Substitutions in a minibinder against a molluscan calponin-homology domain

The starting design was a 63-residue minibinder that set two helices against a calponin-homology (CH) domain-containing protein from Mollusca, with the first helix making most of the contacts.

Target sequence: MTSTTIAMILPVMAEHRAKKSGLAADIDRKLEQRYDEVESGGTTNSIMVWINAVVGKDHEEIPSHFFKELHRSLRDGIMLCKLINKLLDAQGKPPVKFSKKCASPFVAMGNIEAFCNGCTAYGLKKESQFQSTDLWEGRKGAFLNVVNCIHSLGFLANEKGYAVTYTGKEEKFLDTE

Starting binder sequence: SPEDPLDEGLPIEEQLEDAEDRLEVILGFIKSNIKKGNLEMITPAAIEDVIYLRMKIARLKAQ

In silico complex, binder last:
């Protein structure tokens, strides 16, 4: 859910929240379970290794592939913008503009959107991308969208012949479950 | 309120470049969300950040 509140009708919203919160809680739990499966299956480790190999000389390395550390390392969008700019440069494309120093959520979310714009310029489909709030808000289920995006980006970089090979397992992220 | 902590040890020229980068990124975020129709993302806090950065840039240019 975006930070949008359906604030127009609080009584109706409260009634919908009660009914929706049961279903929403079930969905969140399933997405968190799916994230844990992806993490234990090695995808978050593959992402960490790849990002560190591409930009680890230009940014503090991601210290662990577990959700807490991976999310904290990526949250302000700086490392991701550095990553996509390496990929764009290898294709002779201009870098995305981002702030190297982040003091507010809005700078962070602006950096994250710049990353997504860079992904589009690199040729990644919008369906493989994520909303800035999926990264910023720190919800594990929503962060799965971020992991899927980077995983798809890694394969696209391999297809384009980028010098640092992404070694994640090639599996569909569109879950049929 | 204290000075911007991101300025620690930076020359004025670097402080200006950083402030301009931050402003450009926030304005891009606002523009993007207007275009998407996500007006709820344009909060008073986001506007306060824009105002702060515009005033900071003006101050730095006056030095």
């Amino acid at each position: 859910m975006t930070s949008t509140t359906i604030a127009m009708i609080l009584p109706v919203m409260a009634e919908h929240r009660a009914k929706k919160s049961g279903l929403a809680a079930d969905i969140d739990r399933k997405l968190e379970q799916r994230y844990d499966e992806v993490e234990s299956g090695g995808t978050t480790n593959s992402i960490m290794v790849w990002i560190n190999a591409v930009v680890g000389k230009d940014h503090e390395e991601i210290p662990s592939h577990f959700f807490k550390e991976l999310h904290r390392s990526l949250r302000d969008g700086i490392m991701l913008c550095k990553l996509i700019n390496k990929l764009l440069d290898a294709q002779g494309k201009p870098p995305v503009k981002f702030s190297k120093k982040c003091a507010s959520p809005f700078v962070a979310m602006g950096n994250i959107e710049a990353f997504c714009n860079g992904c589009t310029a690199y040729g990644l489909k919008k369906e493989s991308q994520f909303q800035s709030t999926d990264l910023w808000e720190g919800r594990k289920g929503a962060f799965l969208n971020v992991v899927n995006c980077i995983h798809s980006l890694g394969f696209l970089a391999n297809e384009k012949g980028y010098a640092v090979t992404y070694t994640g397992k090639e599996e569909k992220f569109l879950d049929t479950e | 309120s204290p000075e911007d902590p991101l300025d620690e040890g930076l020359p004025i020229e670097e402080q200006l470049e950083d402030a301009e980068d931050r402003l450009e990124v926030i304005l891009g975020f606002i523009k993007s969300n207007i275009k998407k129709g996500n007006l709820e993302m344009i909060t008073p806090a986001a506007i306060e950040d824009v105002i702060y950065l515009r005033m900071k840039i003006a101050r730095l240019k006056a030095q």

On the binder's first helix, Val25 lay against target Phe98, Val107, Gly110 and Asn111, Ile26 against target Phe106 and Val107, and Phe29 against target Phe106 and Met109. To one side, binder Leu6 and Asp18 touched target Lys101, while binder Asp21 and Glu24 met target Lys97, the aspartate through a salt bridge. To the other, binder Ser32 and Asn33 hydrogen-bonded to target Glu113, and binder Met41 reached target Met109 from a loop. On the binder's second helix, Ala45 and Ala46 rested on target Phe106, and Asp49 hydrogen-bonded to target Ser104.

All structures and outcomes here were computed, and none was confirmed by experiment. Each variant was made from, and compared with, the best binder so far, termed the incumbent.

Asp18Tyr lowered predicted affinity relative to the starting design. The aspartate had touched target Lys101, and the variant could not be placed reliably on the target. Removing a negative charge beside a lysine-rich loop may have been responsible.

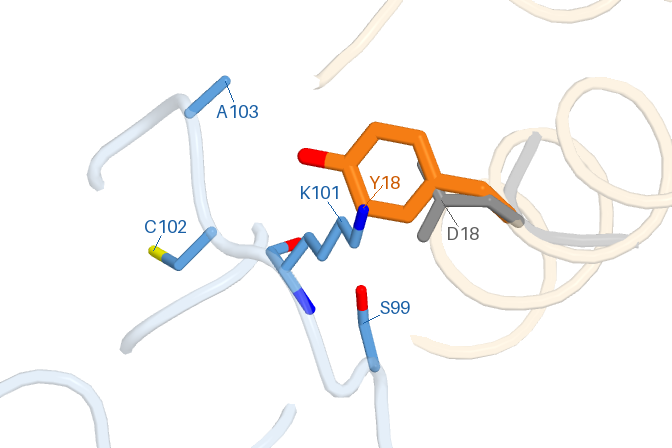
Asp18Tyr overlaid on the earlier pose, with the old side chain gray, the new one orange and target Ser99, Lys101, Cys102 and Ala103 blue. In every panel, a dashed line is a polar contact in that particular model; only those that persist from model to model count as bonds in the text.

With Asp49Thr, predicted binding was greatly reduced. No dependable complex emerged to show whether the hydrogen bond to target Ser104 survived. Threonine has a hydroxyl, but its shorter reach and beta-branching may have suited this helical site poorly.

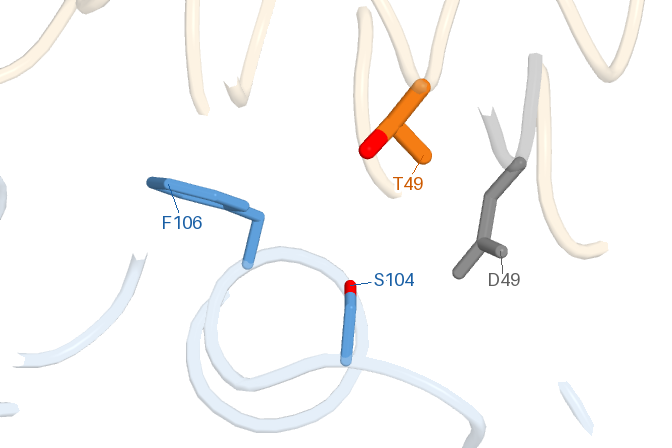
Asp49Thr beside target Ser104 and Phe106.

Val25Glu+Phe29Leu scored far below the incumbent. Both original residues had covered the largely nonpolar target helix around Val107 and Gly110, and the new binding mode was uncertain. Burying a carboxylate there was plausibly costly, although loss of the aromatic ring could also have contributed.

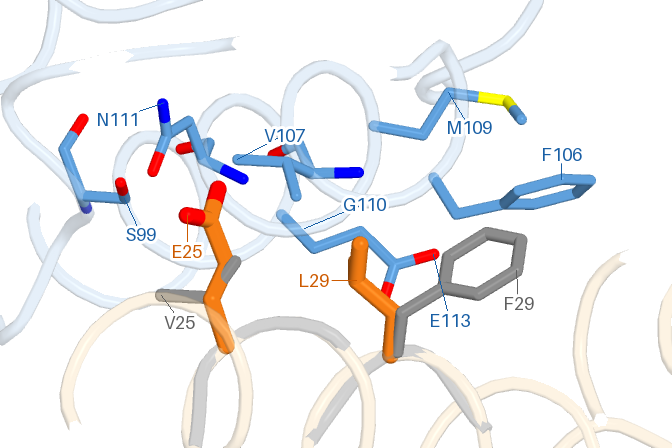
Val25Glu+Phe29Leu overlaid on the earlier pose, with target Phe106, Val107, Met109, Gly110 and Asn111.

Met41Arg+Asp49Val gave much lower predicted affinity. The pair put a charge where methionine had touched target Met109 and removed the hydrogen-bond partner of target Ser104. Either mismatch could explain why the binder had no well-defined placement.

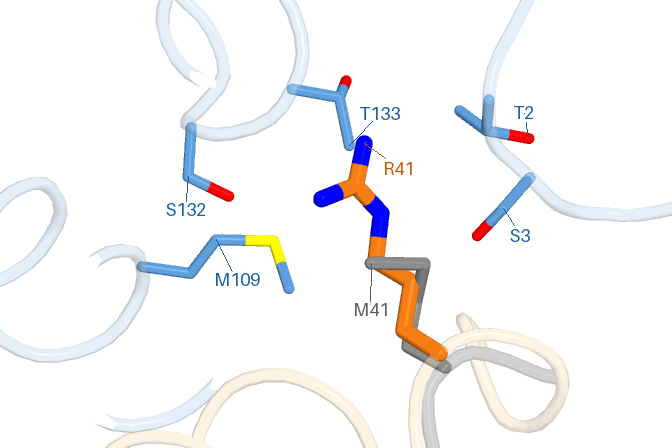
Met41Arg overlaid on the earlier pose, near target Met109, Ser132 and Thr133.

For Glu40Lys+Ala45Ile, predicted binding was reduced. Binder Glu40, in a loop, had made no consistent target contact, whereas Ala45 had rested on target Phe106. Isoleucine may have crowded that ring, but the geometry was unreliable and the charge reversal could also have mattered.

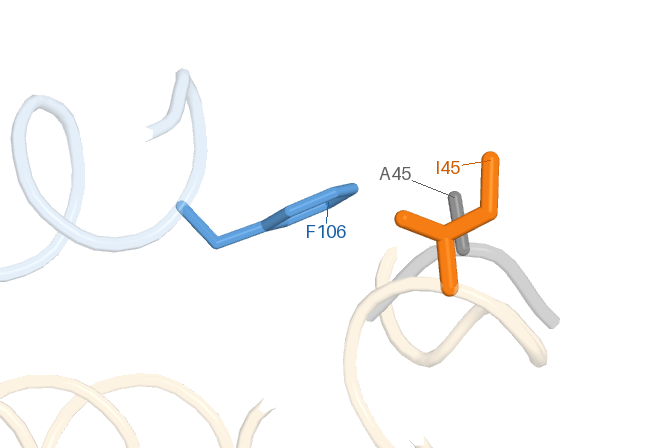
Ala45Ile beside target Phe106.

Asp21Glu+Glu40Asn left predicted binding essentially unchanged and was not kept. The longer acid at binder position 21 formed a salt bridge with target Lys100 in place of Lys97, while binder Asn40 found no regular partner. Binder Phe29 also exchanged its contact with target Phe106 for one with Gly110. These trades may have roughly balanced.

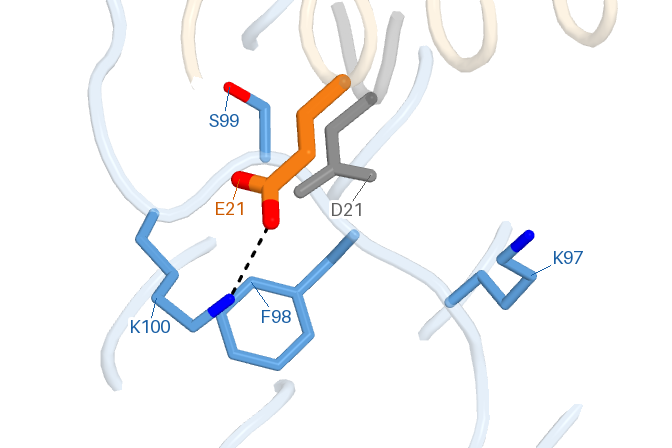
Asp21Glu with target Lys97, Phe98, Ser99 and Lys100.

Asp21Gln lowered predicted affinity sharply. A neutral amide could not reproduce the salt bridge to target Lys97, and the binder's position became uncertain. Since the similarly sized glutamate had been tolerated in the preceding pair, charge appeared to matter more than length.

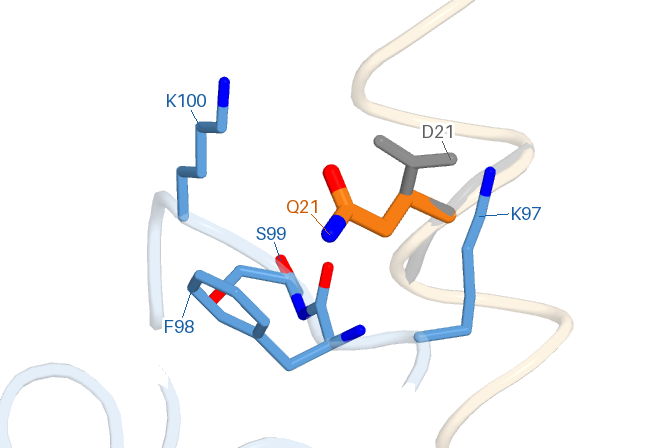
Asp21Gln overlaid on the earlier pose, with target Lys97, Phe98, Ser99 and Lys100.

Glu40Asp+Ala46Leu scored below the incumbent. The binder loop kept its charge, while an alanine lying against target Phe106 became considerably bulkier. Crowding was a reasonable explanation, though no trustworthy complex or single substitution was available to confirm it.

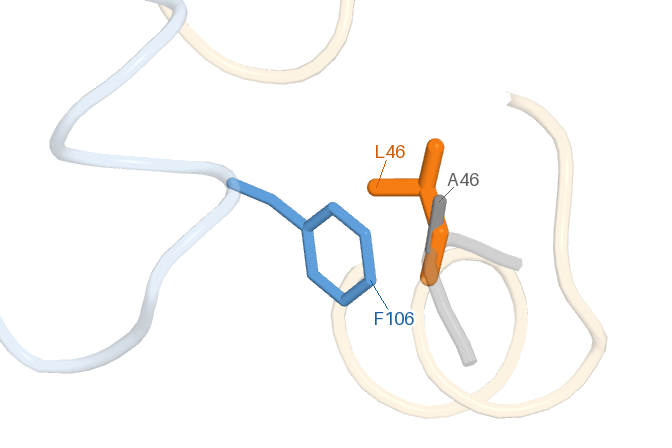
Ala46Leu beside target Phe106.

Predicted binding of Val25Trp was greatly reduced. Valine had fitted among target Phe98, Val107, Gly110 and Asn111, and no convincing arrangement was found with tryptophan. The indole was probably too large for this close approach, despite being hydrophobic.

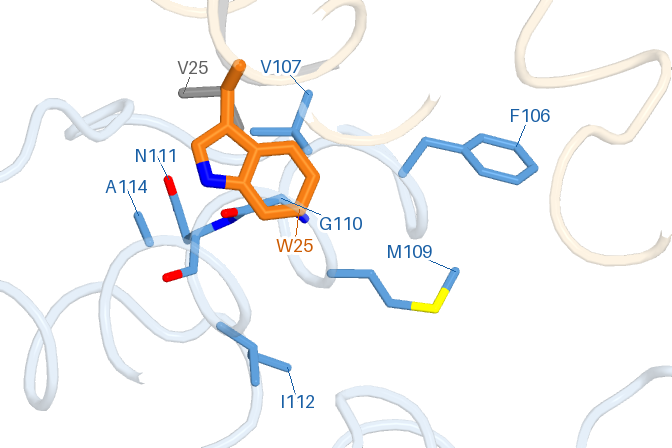
Val25Trp overlaid on the earlier pose, with target Phe106, Val107, Gly110 and Asn111.

Asn33Asp+Asp49Leu fell far below the incumbent in predicted affinity. Binder Asn33 had hydrogen-bonded to target Glu113, which an aspartate would tend to repel, and leucine offered no polar group to target Ser104. The complex was poorly defined, and the two effects could not be separated.

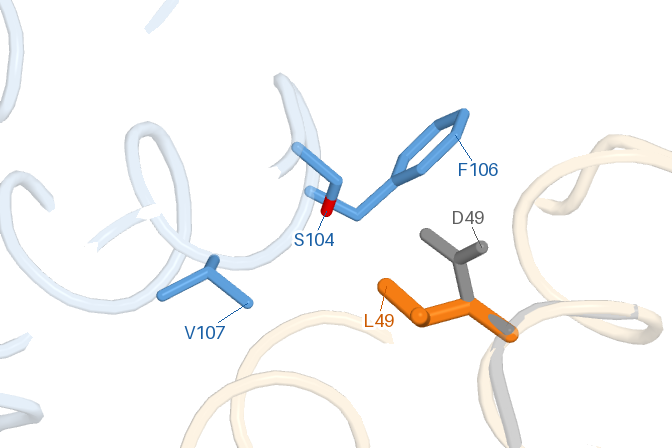
Asp49Leu overlaid on the earlier pose, with target Ser104, Phe106 and Val107.

Glu40Gln improved predicted binding, and this variant replaced the starting design as incumbent. Neither glutamate nor glutamine at this loop position touched the target consistently, so the contacts did not explain the gain.

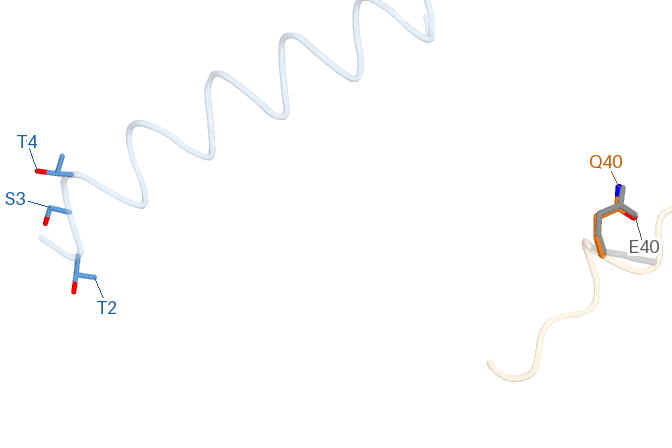
Glu40Gln with target Thr2, Ser3 and Thr4.

On the Gln40 background, Phe29Glu+Ala46Glu gave far lower predicted affinity. Both original residues had touched target Phe106, with the phenylalanine also covering target Met109. The variant lacked a reliable placement, consistent with a penalty for stripping water from carboxylates against a nonpolar patch.

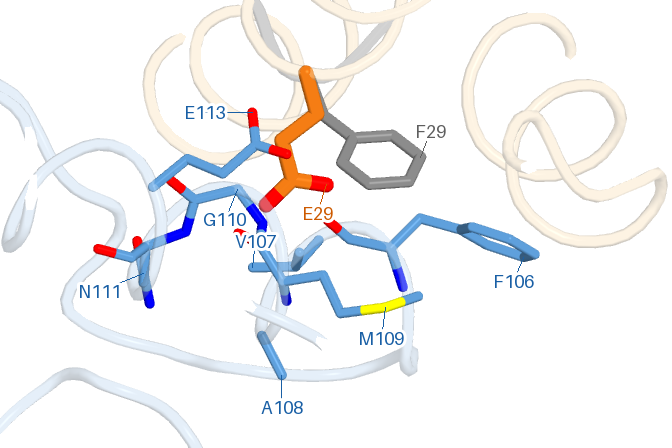
Phe29Glu overlaid on the earlier pose, with target Phe106, Met109, Gly110 and Glu113.

Ile26Val+Asp49Asn reduced predicted binding. Valine still touched target Phe106 and Val107, and asparagine still hydrogen-bonded to target Ser104, so no lost contact accounted for the decline. Looser packing or the missing charge might have done so.

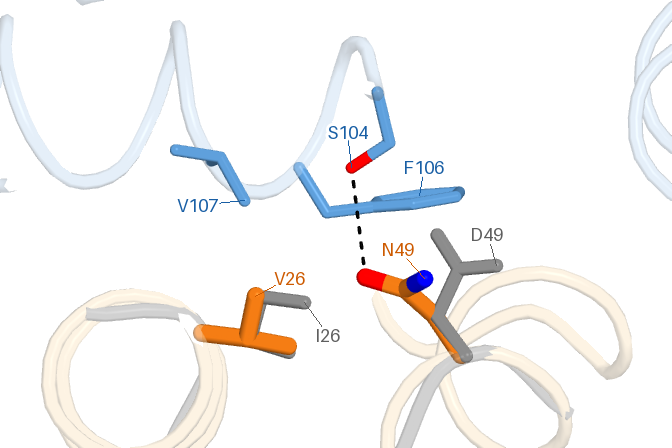
Ile26Val+Asp49Asn with target Ser104, Phe106 and Val107, the old binder overlaid on the new pose.

With Arg22Glu+Phe29Trp, predicted affinity was much higher, and both substitutions joined Gln40 in the incumbent. Binder Arg22, on the first helix, had touched target Val107; glutamate kept that contact and also lay against target Lys101, forming a salt bridge. Tryptophan retained target Phe106 and Met109 and extended over Gly110, where the absence of a side chain can make room for a broad ring.

Elsewhere, binder Asp7, Asp18 and Lys36 gained salt bridges to target Lys101, Lys100 and Glu113, respectively. Binder Asn33 lost its hydrogen bond to target Glu113, and binder Met41 left target Met109. Better charge matching and wider aromatic coverage were both plausible causes of the gain, but neither substitution was tested alone.

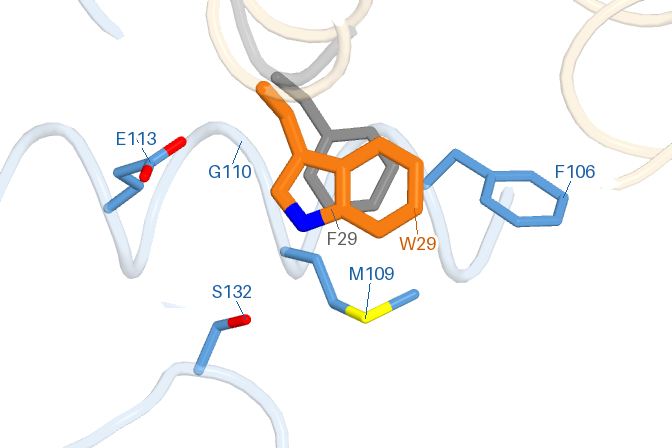
Phe29Trp with target Phe106, Met109, Gly110, Glu113 and Ser132.

Trp29Arg+Thr43Trp scored far below the new incumbent. Arginine put a flexible, charged group where the indole had covered target Phe106, Met109 and Gly110, while binder Thr43, in the loop, had only grazed target Phe106. With the binding mode unresolved, lost aromatic packing and added loop bulk both remained possible causes.

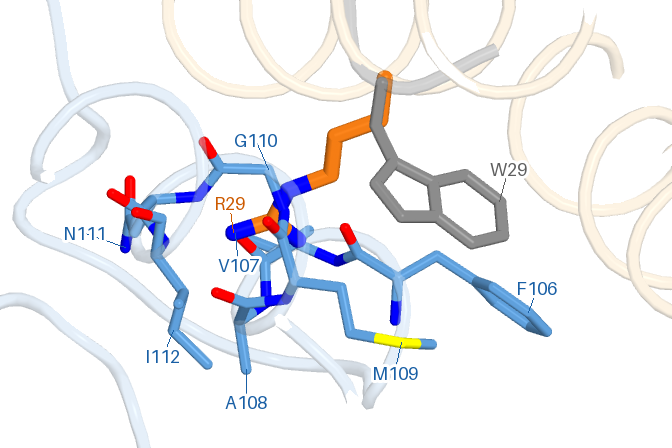
Trp29Arg overlaid on the earlier pose, with target Phe106, Val107, Met109 and Gly110.

Predicted affinity was lower with Asp49Ala. The hydrogen bond to target Ser104 gave way to a nonpolar contact with target Phe106, and binder Ser32 gained packing against target Glu113. Alanine thus seemed to fit without making up for the polar interaction.

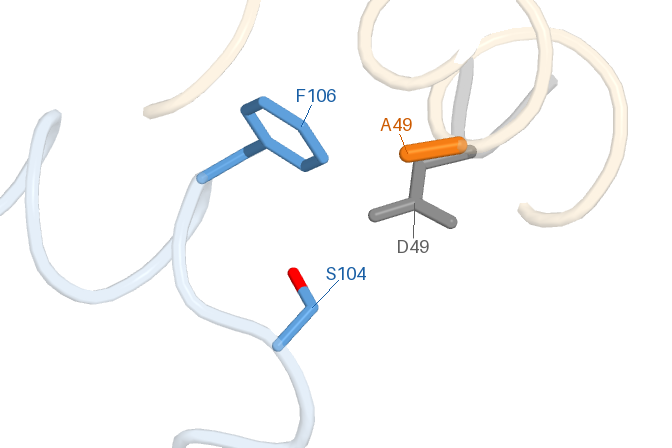
Asp49Ala beside target Ser104 and Phe106.

Asp18Ile+Glu24Asn reduced predicted binding severely. Isoleucine touched target Lys100 and Lys101 but could not keep the salt bridge to Lys100, and asparagine scarcely reached target Lys97. Binder Asp7 also lost its bridge to target Lys101, and binder Asp21 its packing against target Lys97. Nonpolar contact apparently did not compensate for removing two acids near these lysines.

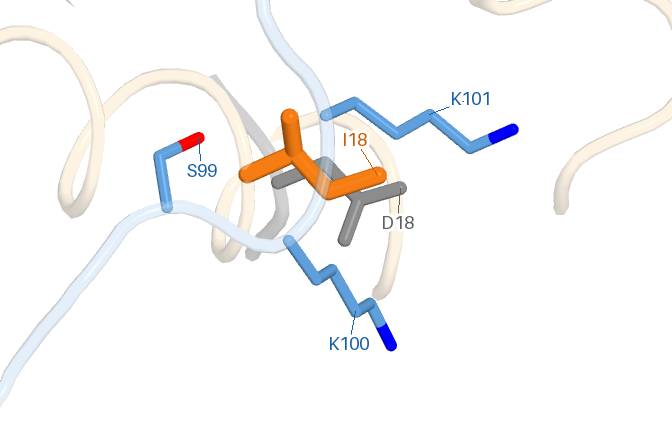
Asp18Ile with target Ser99, Lys100 and Lys101.

Asp4Glu+Asp18Asn scored below the incumbent. Binder Asp4, in the N-terminal loop, had formed a salt bridge with target Lys101, which glutamate only brushed. Binder Asn18 still touched target Lys101 but lacked the bridge to Lys100, and binder Asp7 and Asp21 lost the same contacts as in the preceding variant. The recurrence suggested, without proving, that Asp18 helped organize this charged region.

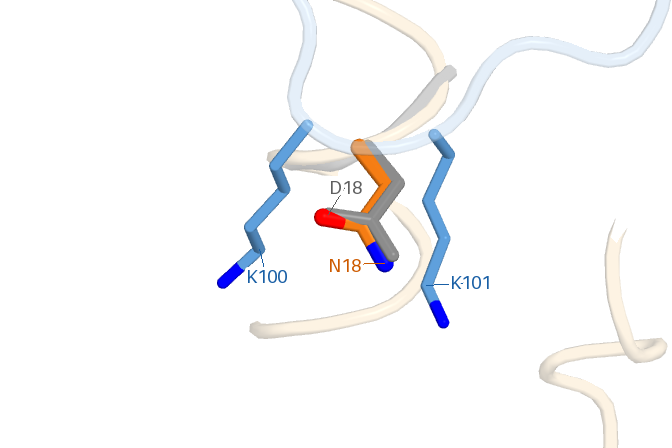
Asp18Asn with target Lys100 and Lys101.

For Asp7Leu+Asp49Pro, predicted affinity was much lower. The substitutions removed the groups that bridged to target Lys101 and hydrogen-bonded to target Ser104, and no credible complex resulted. Proline may also have distorted the binder's second helix.

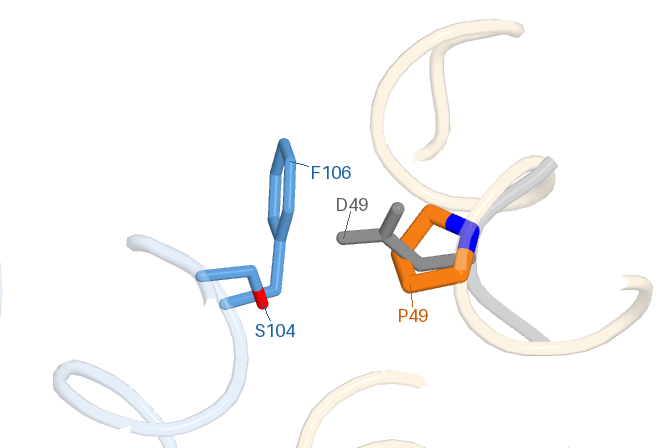
Asp49Pro beside target Ser104 and Phe106.

The best design overall was Arg22Glu+Phe29Trp+Glu40Gln, which had a confidently modelled interface and much higher predicted affinity than the starting design.

Final binder sequence: SPEDPLDEGLPIEEQLEDAEDELEVILGWIKSNIKKGNLQMITPAAIEDVIYLRMKIARLKAQ

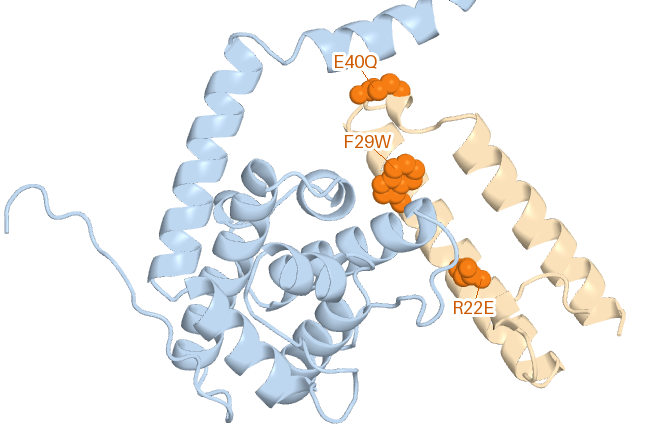
The final complex, with the target pale blue, the binder pale orange and the side chains that differ from the start as orange spheres.

Against this target, the predictions favored a closely fitted nonpolar center flanked by polar partners. The target surface of Phe106, Val107, Met109 and Gly110 was best matched by a compact valine at binder position 25, isoleucine at 26, a large aromatic at 29 and alanines at 45 and 46. Variants that put charge into this center, or bulk at 25, 45 or 46, scored lower, although only Val25Trp was tested singly.

Facing target Lys97, Lys100 and Lys101, the predictions favored an acidic surface, supplied in the final binder by Asp4, Asp7, Glu14, Asp18, Asp21, Glu22 and Glu24. Single substitutions argued most directly against neutral residues at binder positions 18 and 21. At binder position 49, aspartate was the preferred partner for target Ser104, and every variant replacing it fared worse, especially those with a branched aliphatic residue, threonine or proline. Target Glu113 was matched by a hydrogen-bond donor and a positive charge, binder Ser32 and Lys36, while glutamine was favored at binder position 40 for reasons the contacts did not reveal.